The target is cytochrome c oxidase assembly factor 6 homolog, from an arthropod: MSFPNKKARQACWRARDNYWLCLDQNQDEVSPCEAMRDIFEKMCPSTWVKHFDRKRDYEKFKNKILNEGIDPLDTRENK

The starting binder is a nanobody of 120 residues: EVQLVESGGGLVQAGGSLRLSCAASGFTGPVGVTDWYRQAPGKQRVVVASIFSDGGIDYSNSVKGRFTISRDNAKNTVYLQMNSLKPEDTAVYYCAAIEEIGDHPYILYWGQGTQVTVSS

Predicted structure:
């Protein structure tokens, strides 16, 4: 995965951040964020769009586990 | 069966270096991210470094510039190079990985951990 130059990379990441901020403010609903999604898909190569969608999913999944105070190793210590 | 096996921990003096390994086996689906976590005595487990299947890398602020995460796909092994170690780095270090199964179900796997002790 690559960008033709630094400005293109920065434009893509800025569009990503704007889209992610919209999702944060709208409980991950895409419908109110369609304009931001369209810009994100326009500024980023499709491989980067797929990468960033997956990264967001992982971060939210991991944060749910850690922020809910559930530690899988604490359950193993049910000795 | 999925296994993550950490190795490379030990006792080292402050300022020293250690290289941790996380050998992975048994995955049937794609592994999207592998993390290193650490847990100091009496504290919660926290992430210190992450490497994504597409090559993306993240570090916590406490280890940035001192630790380097890397991956050898041929060996199915993720490494954590730890330099300029400090006593506050003393912890059990765990690797963790997310396996994707189907559209969006995720499974989080943990290794058993490897002890790192940094003496002053």
């Amino acid at each position: 995965m690559s960008f033709p130059n630094k400005k293109a990379r920065q434009a893509c990441w800025r569009a990503r951040d704007n889209y992610w901020l919209c999702l944060d403010q709208n409980q991950d609903e895409v419908s109110p964020c369609e304009a931001m999604r369209d810009i994100f898909e326009k500024m980023c190569p499709s491989t980067w769009v797929k990468h960033f969608d997956r990264k967001r999913d992982y971060e939210k999944f991991k944060n749910k586990i850690l922020n809910e105070g559930i530690d899988p190793l604490d359950t193993r210590e049910n000795k | 069966e999925v296994q993550l096996v950490e190795s490379g921990g030990g006792l080292v003096q402050a300022g020293g270096s250690l290289r941790l390994s996380c050998a992975a086996s048994g995955f049937t689906g794609p592994v999207g991210v592998t993390d290193w976590y650490r847990q100091a005595p009496g504290k919660q487990r926290v992430v210190v470094a992450s490497i994504f299947s597409d090559g993306g890398i993240d570090y916590s602020n406490s280890v940035k510039g001192r630790f380097t995460i890397s991956r050898d796909n041929a060996k199915n092994t993720v490494y954590l190079q730890m330099n300029s170690l400090k006593p506050e780095d003393t912890a059990v270090y765990y690797c963790a990985a997310i396996e994707e199964i189907g559209d969006h179900p995720y499974i989080l796997y943990w290794g058993q951990g490897t002890q790192v002790t940094v003496s002053s």

The site is mostly helical. On the target, the aromatic side chains of Trp48, His51, Tyr58 and Phe61 are interspersed with charged Arg54, Lys55, Asp57 and Lys62, and followed by hydrophobic Ile65 and Leu66. In the starting complex, binder Val33, Phe52, Ile98 and Glu100 gather around target Tyr58, while binder Asp35, Asp54 and Asp58 form salt bridges with target Lys62, Arg54 and Lys55, respectively.

Numbering runs sequentially along each chain and follows no antibody scheme. None of these nanobodies has been made or assayed, so every structure and binding effect here is a prediction.

## Trial 1: L108F

With L108F in CDR3, predicted affinity is about unchanged. Binder Leu108 rests against target Phe61 and Ile65, and phenylalanine keeps those partners while also reaching Leu66. This hydrophobic patch appears to have room for a ring, but the extra contact brings no evident benefit. The starting design remains the incumbent, the best design so far and the basis of the next trial.

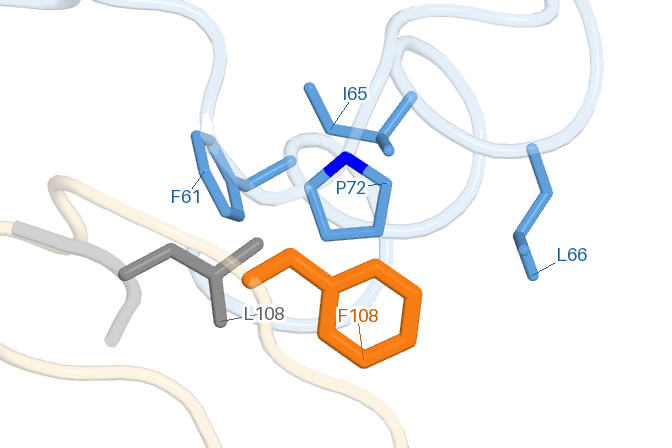
L108F, with the old side chain in gray, the new one in orange, and target Phe61, Ile65, Leu66 and Pro72 in blue. The close-ups each come from a single predicted structure, whose polar contacts are dashed; some don't hold up in repeat predictions, and the text doesn't count them.

## Trial 2: G32Y and D54K

Pairing G32Y in CDR1 with D54K in CDR2 is predicted to be damaging. In the incumbent, Gly32 only grazes target Tyr58, and Asp54 pairs with target Arg54. The variant cannot be placed reliably, so its contacts are unknown. Tyrosine may crowd the interface, and lysine would put a positive charge beside another, but this trial cannot separate the two effects.

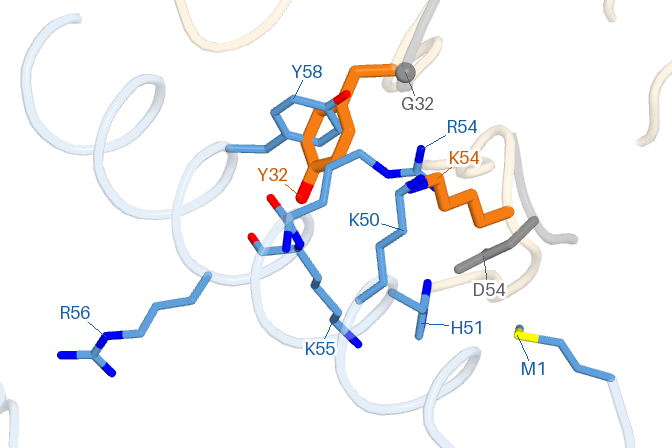
G32Y and D54K, superposed on the earlier design's pose, near target His51, Arg54, Lys55 and Tyr58.

## Trial 3: L108K

Predicted affinity falls with L108K in CDR3. The binder gives up the leucine that lies against target Phe61 and Ile65, and no dependable binding mode emerges. A likely reason is the cost of stripping water from a charged group to set it against a nonpolar surface.

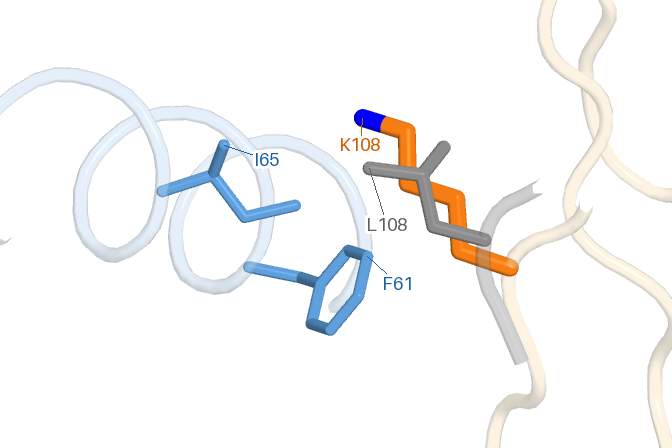
L108K beside target Phe61 and Ile65.

## Trial 4: S50I

The CDR2 variant S50I is predicted to bind worse. Binder Ser50 makes only marginal contact with target Lys62, and with isoleucine the arrangement of the complex becomes uncertain. A bulkier, branched hydrophobe may fit poorly beside that lysine, which is also the partner of binder Asp35.

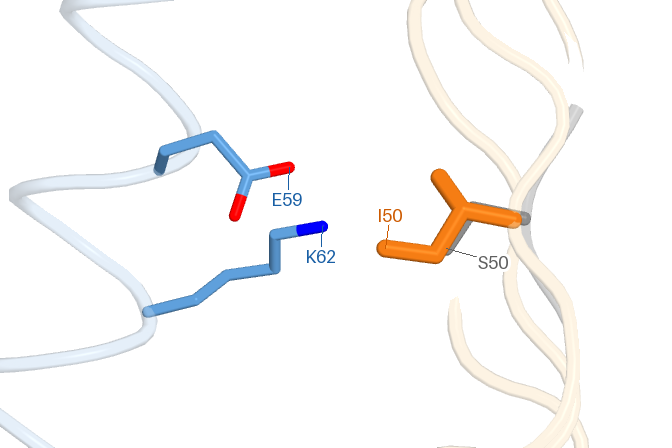
S50I, overlaid on the earlier design's pose, with target Glu59 and Lys62.

## Trial 5: G32D and D54L

For G32D in CDR1 together with D54L in CDR2, the predicted effect is negative. The variant has no trustworthy pose to inspect. Leucine cannot reproduce the salt bridge from binder Asp54 to target Arg54, and aspartate adds bulk and charge where binder Gly32 skims target Tyr58. Either change, or both, could be responsible.

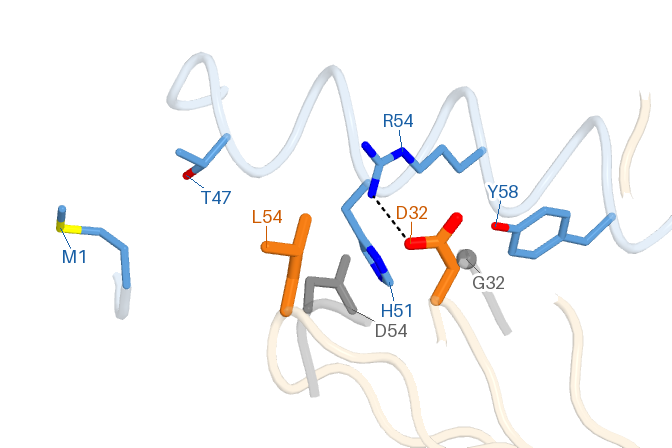
G32D and D54L with target His51, Arg54 and Tyr58.

## Trial 6: Y106L

Y106L in CDR3 is predicted to be tolerated, without a gain. Like the tyrosine it replaces, leucine only brushes target Phe61. The nanobody shifts on the target, and its Trp110 comes against target Leu66. In this background the ring at position 106 seems dispensable, though the incumbent keeps it.

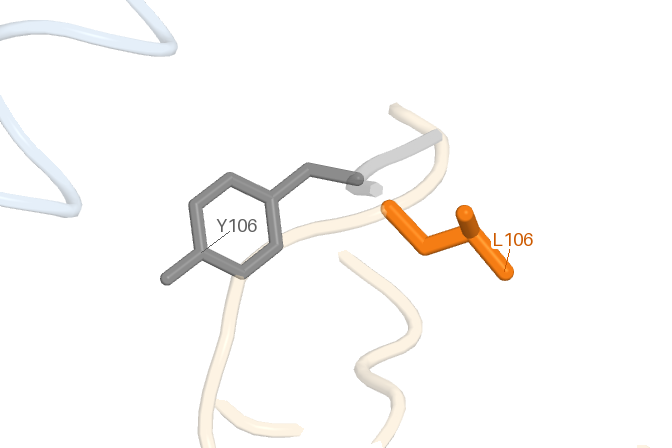
Y106L, with the old binder superposed on the new pose and no target residue near enough to draw.

## Trial 7: F52D and Y106K

Predicted affinity decreases when F52D in CDR2 accompanies Y106K in CDR3. The incumbent's Phe52 lies against target Lys55 and Tyr58, whereas its Tyr106 hardly reaches target Phe61. The variant's placement is too uncertain to assign contacts. Losing the ring at 52 is the more plausible cause, since aspartate offers little nonpolar surface, but neither change is tested alone.

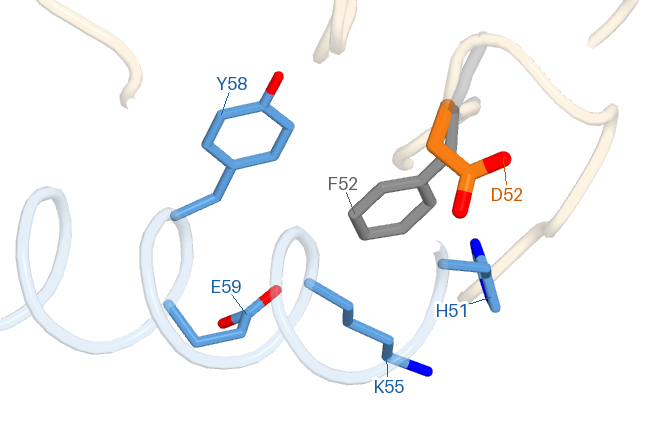
F52D, laid over the earlier design's pose, among target His51, Lys55, Tyr58 and Glu59.

## Trial 8: Y106R

Y106R leaves predicted affinity about where it was. In place of tyrosine's glancing contact with target Phe61, the arginine lies against target Glu77, though without a salt bridge. Again the pose shifts and binder Trp110 meets target Leu66. That both leucine and arginine are accommodated suggests this CDR3 position is loosely constrained in the starting design, which stays the incumbent.

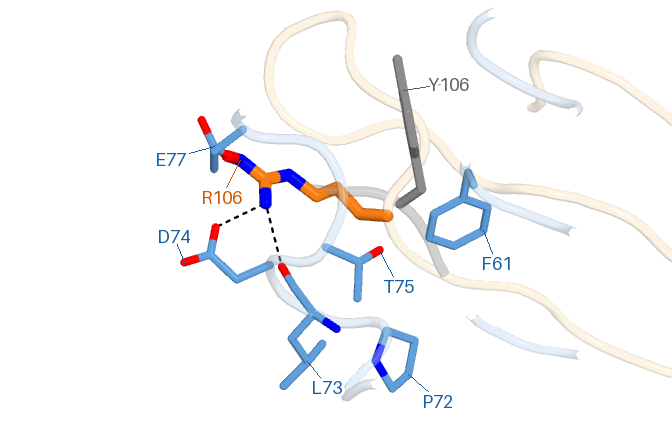
Y106R, with the old binder overlaid on the new pose, near target Phe61, Pro72, Thr75 and Glu77.

## Trial 9: L108V

The predicted effect of L108V in CDR3 is neutral, and the change is not kept. The shorter valine holds on to target Ile65 but loses Phe61. Elsewhere, binder Asp58 gains a hydrogen bond to target His51 and binder Trp110 contacts target Leu66, which may compensate. Taken with phenylalanine and lysine, this suggests that hydrophobicity matters more than exact size at position 108.

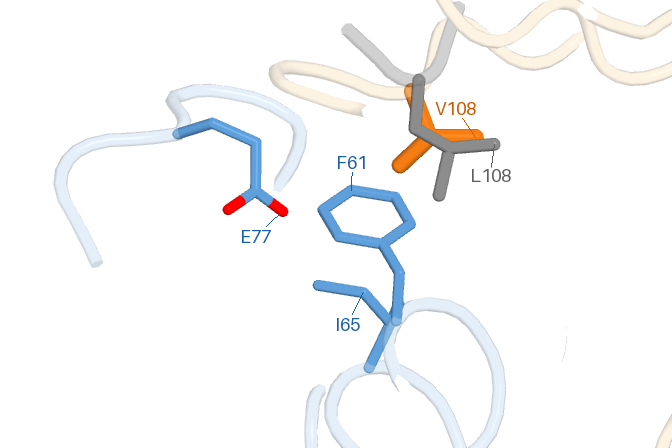
L108V with target Phe61, Ile65 and Glu77.

## Trial 10: G32Y

On its own, G32Y is predicted to be damaging. Where binder Gly32 sits just within reach of target Tyr58, tyrosine leaves the complex without a well-defined pose. CDR1 may lack room for a side chain here, or may need a backbone conformation that favors glycine. This change could by itself account for trial 2, so that result says little about D54K.

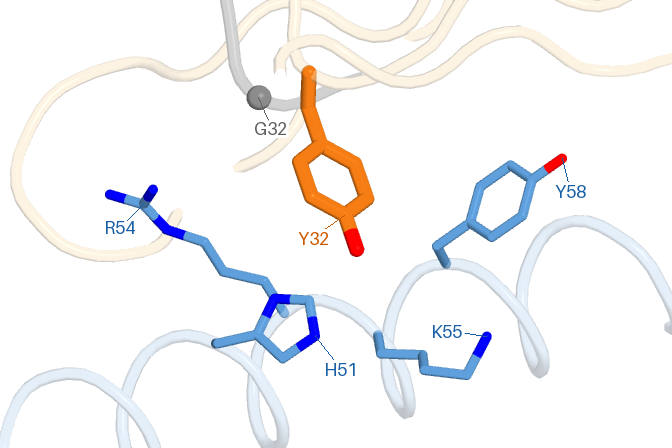
G32Y near target His51, Arg54, Lys55 and Tyr58.

## Trial 11: I98L and E100S

A binder carrying I98L and E100S, both in CDR3, is predicted to bind worse. The incumbent's Ile98 nestles among target Tyr58, Phe61 and Lys62, and its Glu100 both leans on target Tyr58 and hydrogen bonds to it. No reliable geometry emerges for the variant. Leucine branches differently and serine has a much shorter reach, so either could disturb the fit around that central ring.

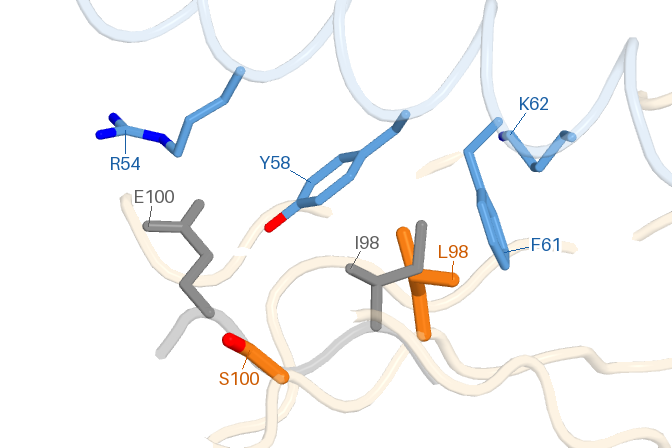
I98L and E100S with target Arg54, Tyr58, Phe61 and Lys62.

## Trial 12: G56F

Predicted affinity rises with G56F in CDR2. Binder Gly56 has no consistent contact with the target, whereas phenylalanine settles against target Trp48 and His51. Covering this aromatic surface probably supplies the gain, since it buries nonpolar area and extends the interface along the helix. Binder Glu100 loses its packing against target Tyr58, apparently an affordable cost. This variant becomes the incumbent.

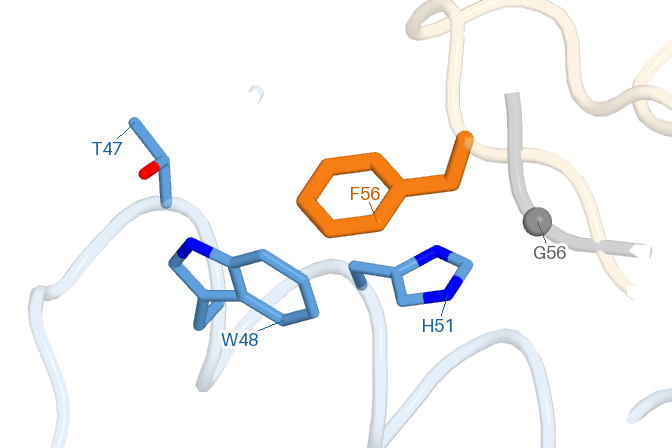
G56F beside target Thr47, Trp48 and His51.

## Trial 13: D54N

Adding D54N in CDR2 makes little difference to predicted affinity. In the incumbent, Asp54 now only skirts target His51 and Arg54, and asparagine likewise just reaches Arg54, so there is no salt bridge to lose.

The pose also shifts. Binder Tyr106 releases target Asp57 and Tyr58, binder His104 and Pro105 take up contact with Asp57, the histidine through a hydrogen bond, and binder Glu100 again leans on Tyr58. The charge at binder position 54 seems unnecessary in this background, and the incumbent stands.

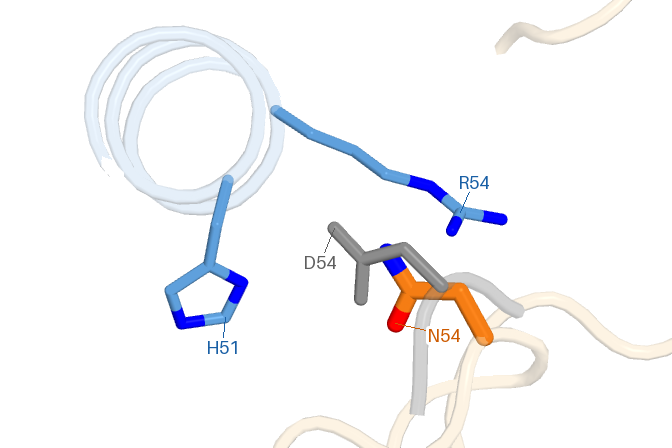
D54N with target His51 and Arg54.

## Trial 14: H104R

H104R in CDR3 is predicted to bind about as well as the incumbent. Binder His104 scarcely meets target Asp57, while arginine forms a salt bridge with it. Binder Asp54 also regains its bridge to target Arg54, and binder Glu100 and Pro105 contact target Tyr58. Against this, binder Tyr106 loses its hydrogen bond to target Asp57 and its packing with Asp57 and Tyr58. The gains and losses may simply cancel, and the change is not adopted.

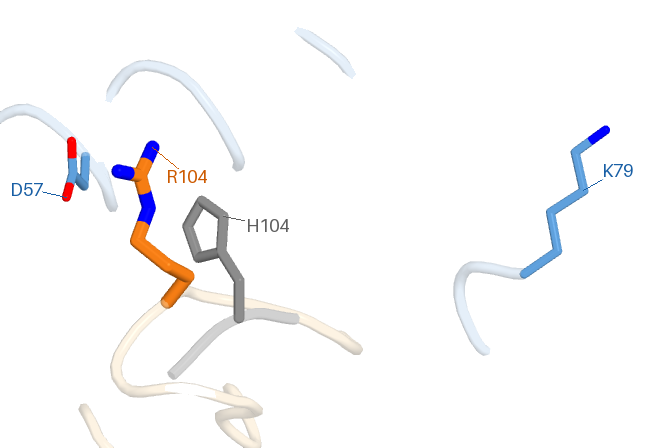
H104R near target Asp57 and Lys79.

## Trial 15: H104K and P105V

Together, H104K and P105V in CDR3 are predicted to be advantageous. Lysine turns histidine's faint contact with target Asp57 into a salt bridge. Binder Pro105 rests on target Lys79, but the valine replacing it has no regular partner. Binder Tyr106 loses its hydrogen bond to target Asp57 yet keeps its packing, unlike in trial 14.

Pairing the charges while leaving that ring in place may explain the result, and removing proline could help by freeing the backbone. Neither change is isolated, so the credit belongs to the pair. Both join G56F in the incumbent.

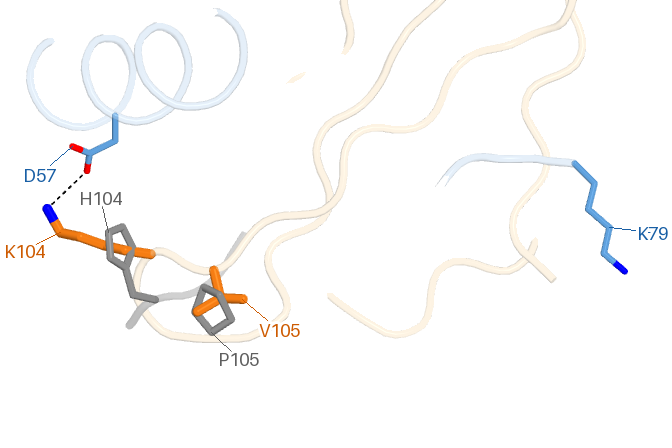
H104K and P105V with target Asp57 and Lys79.

## Trial 16: F52Y

With F52Y in CDR2, predicted affinity increases. Tyrosine lies against the same target residues as phenylalanine, namely His51, Lys55 and Tyr58, and binder Asp54 gains packing against His51. A hydroxyl may suit these partly polar surroundings, but it makes no identified hydrogen bond, so the contacts explain the gain only in part. The change is kept.

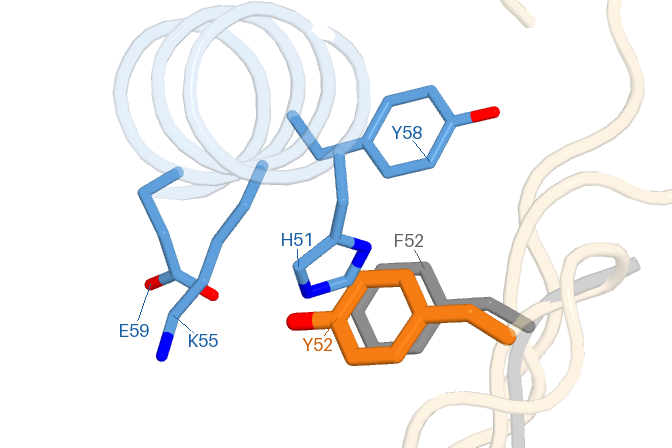
F52Y among target His51, Lys55, Tyr58 and Glu59.

## The resulting design

The best design of the series carries F52Y, G56F, H104K and P105V. Its interface is modelled with confidence, and it is predicted to bind far better than the start.

Its sequence is: EVQLVESGGGLVQAGGSLRLSCAASGFTGPVGVTDWYRQAPGKQRVVVASIYSDGFIDYSNSVKGRFTISRDNAKNTVYLQMNSLKPEDTAVYYCAAIEEIGDKVYILYWGQGTQVTVSS

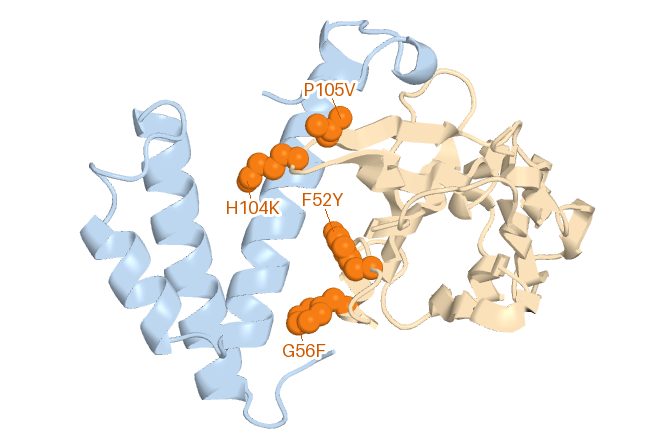
The whole final complex, with the target in pale blue, the binder in pale orange, and the side chains that differ from the start as orange spheres.

## What this target wants from a binder

The predictions favor a binder that surrounds target Tyr58 and covers the nonpolar surface on either side. Binder Val33, Tyr52, Ile98 and Tyr106 supply the central packing, with tyrosine preferred to phenylalanine at 52. On one flank, an aromatic ring at binder position 56 covers target Trp48 and His51. On the other, position 108 calls for a hydrophobe against the target's Phe61 and Ile65 patch, where leucine, phenylalanine and valine serve about equally.

Around this core, the favored design matches the target's charges. Binder Asp35, Asp58 and Glu100 pair with target Lys62, Lys55 and Arg54, respectively. Glu100 also hydrogen bonds to target Tyr58, as binder Ser53 does to target Arg54, although no trial isolates these binder residues. Target Asp57 is met by binder Lys104, favored in combination with Val105. There is some latitude at binder positions 54 and 106, at least in the backgrounds where they are changed singly.

The predictions argue for keeping binder Gly32 and Ser50, and against lysine at 108. They also disfavor F52D with Y106K, and I98L with E100S. An added contact or salt bridge does not by itself ensure higher predicted affinity, so each should be weighed against whatever packing it displaces.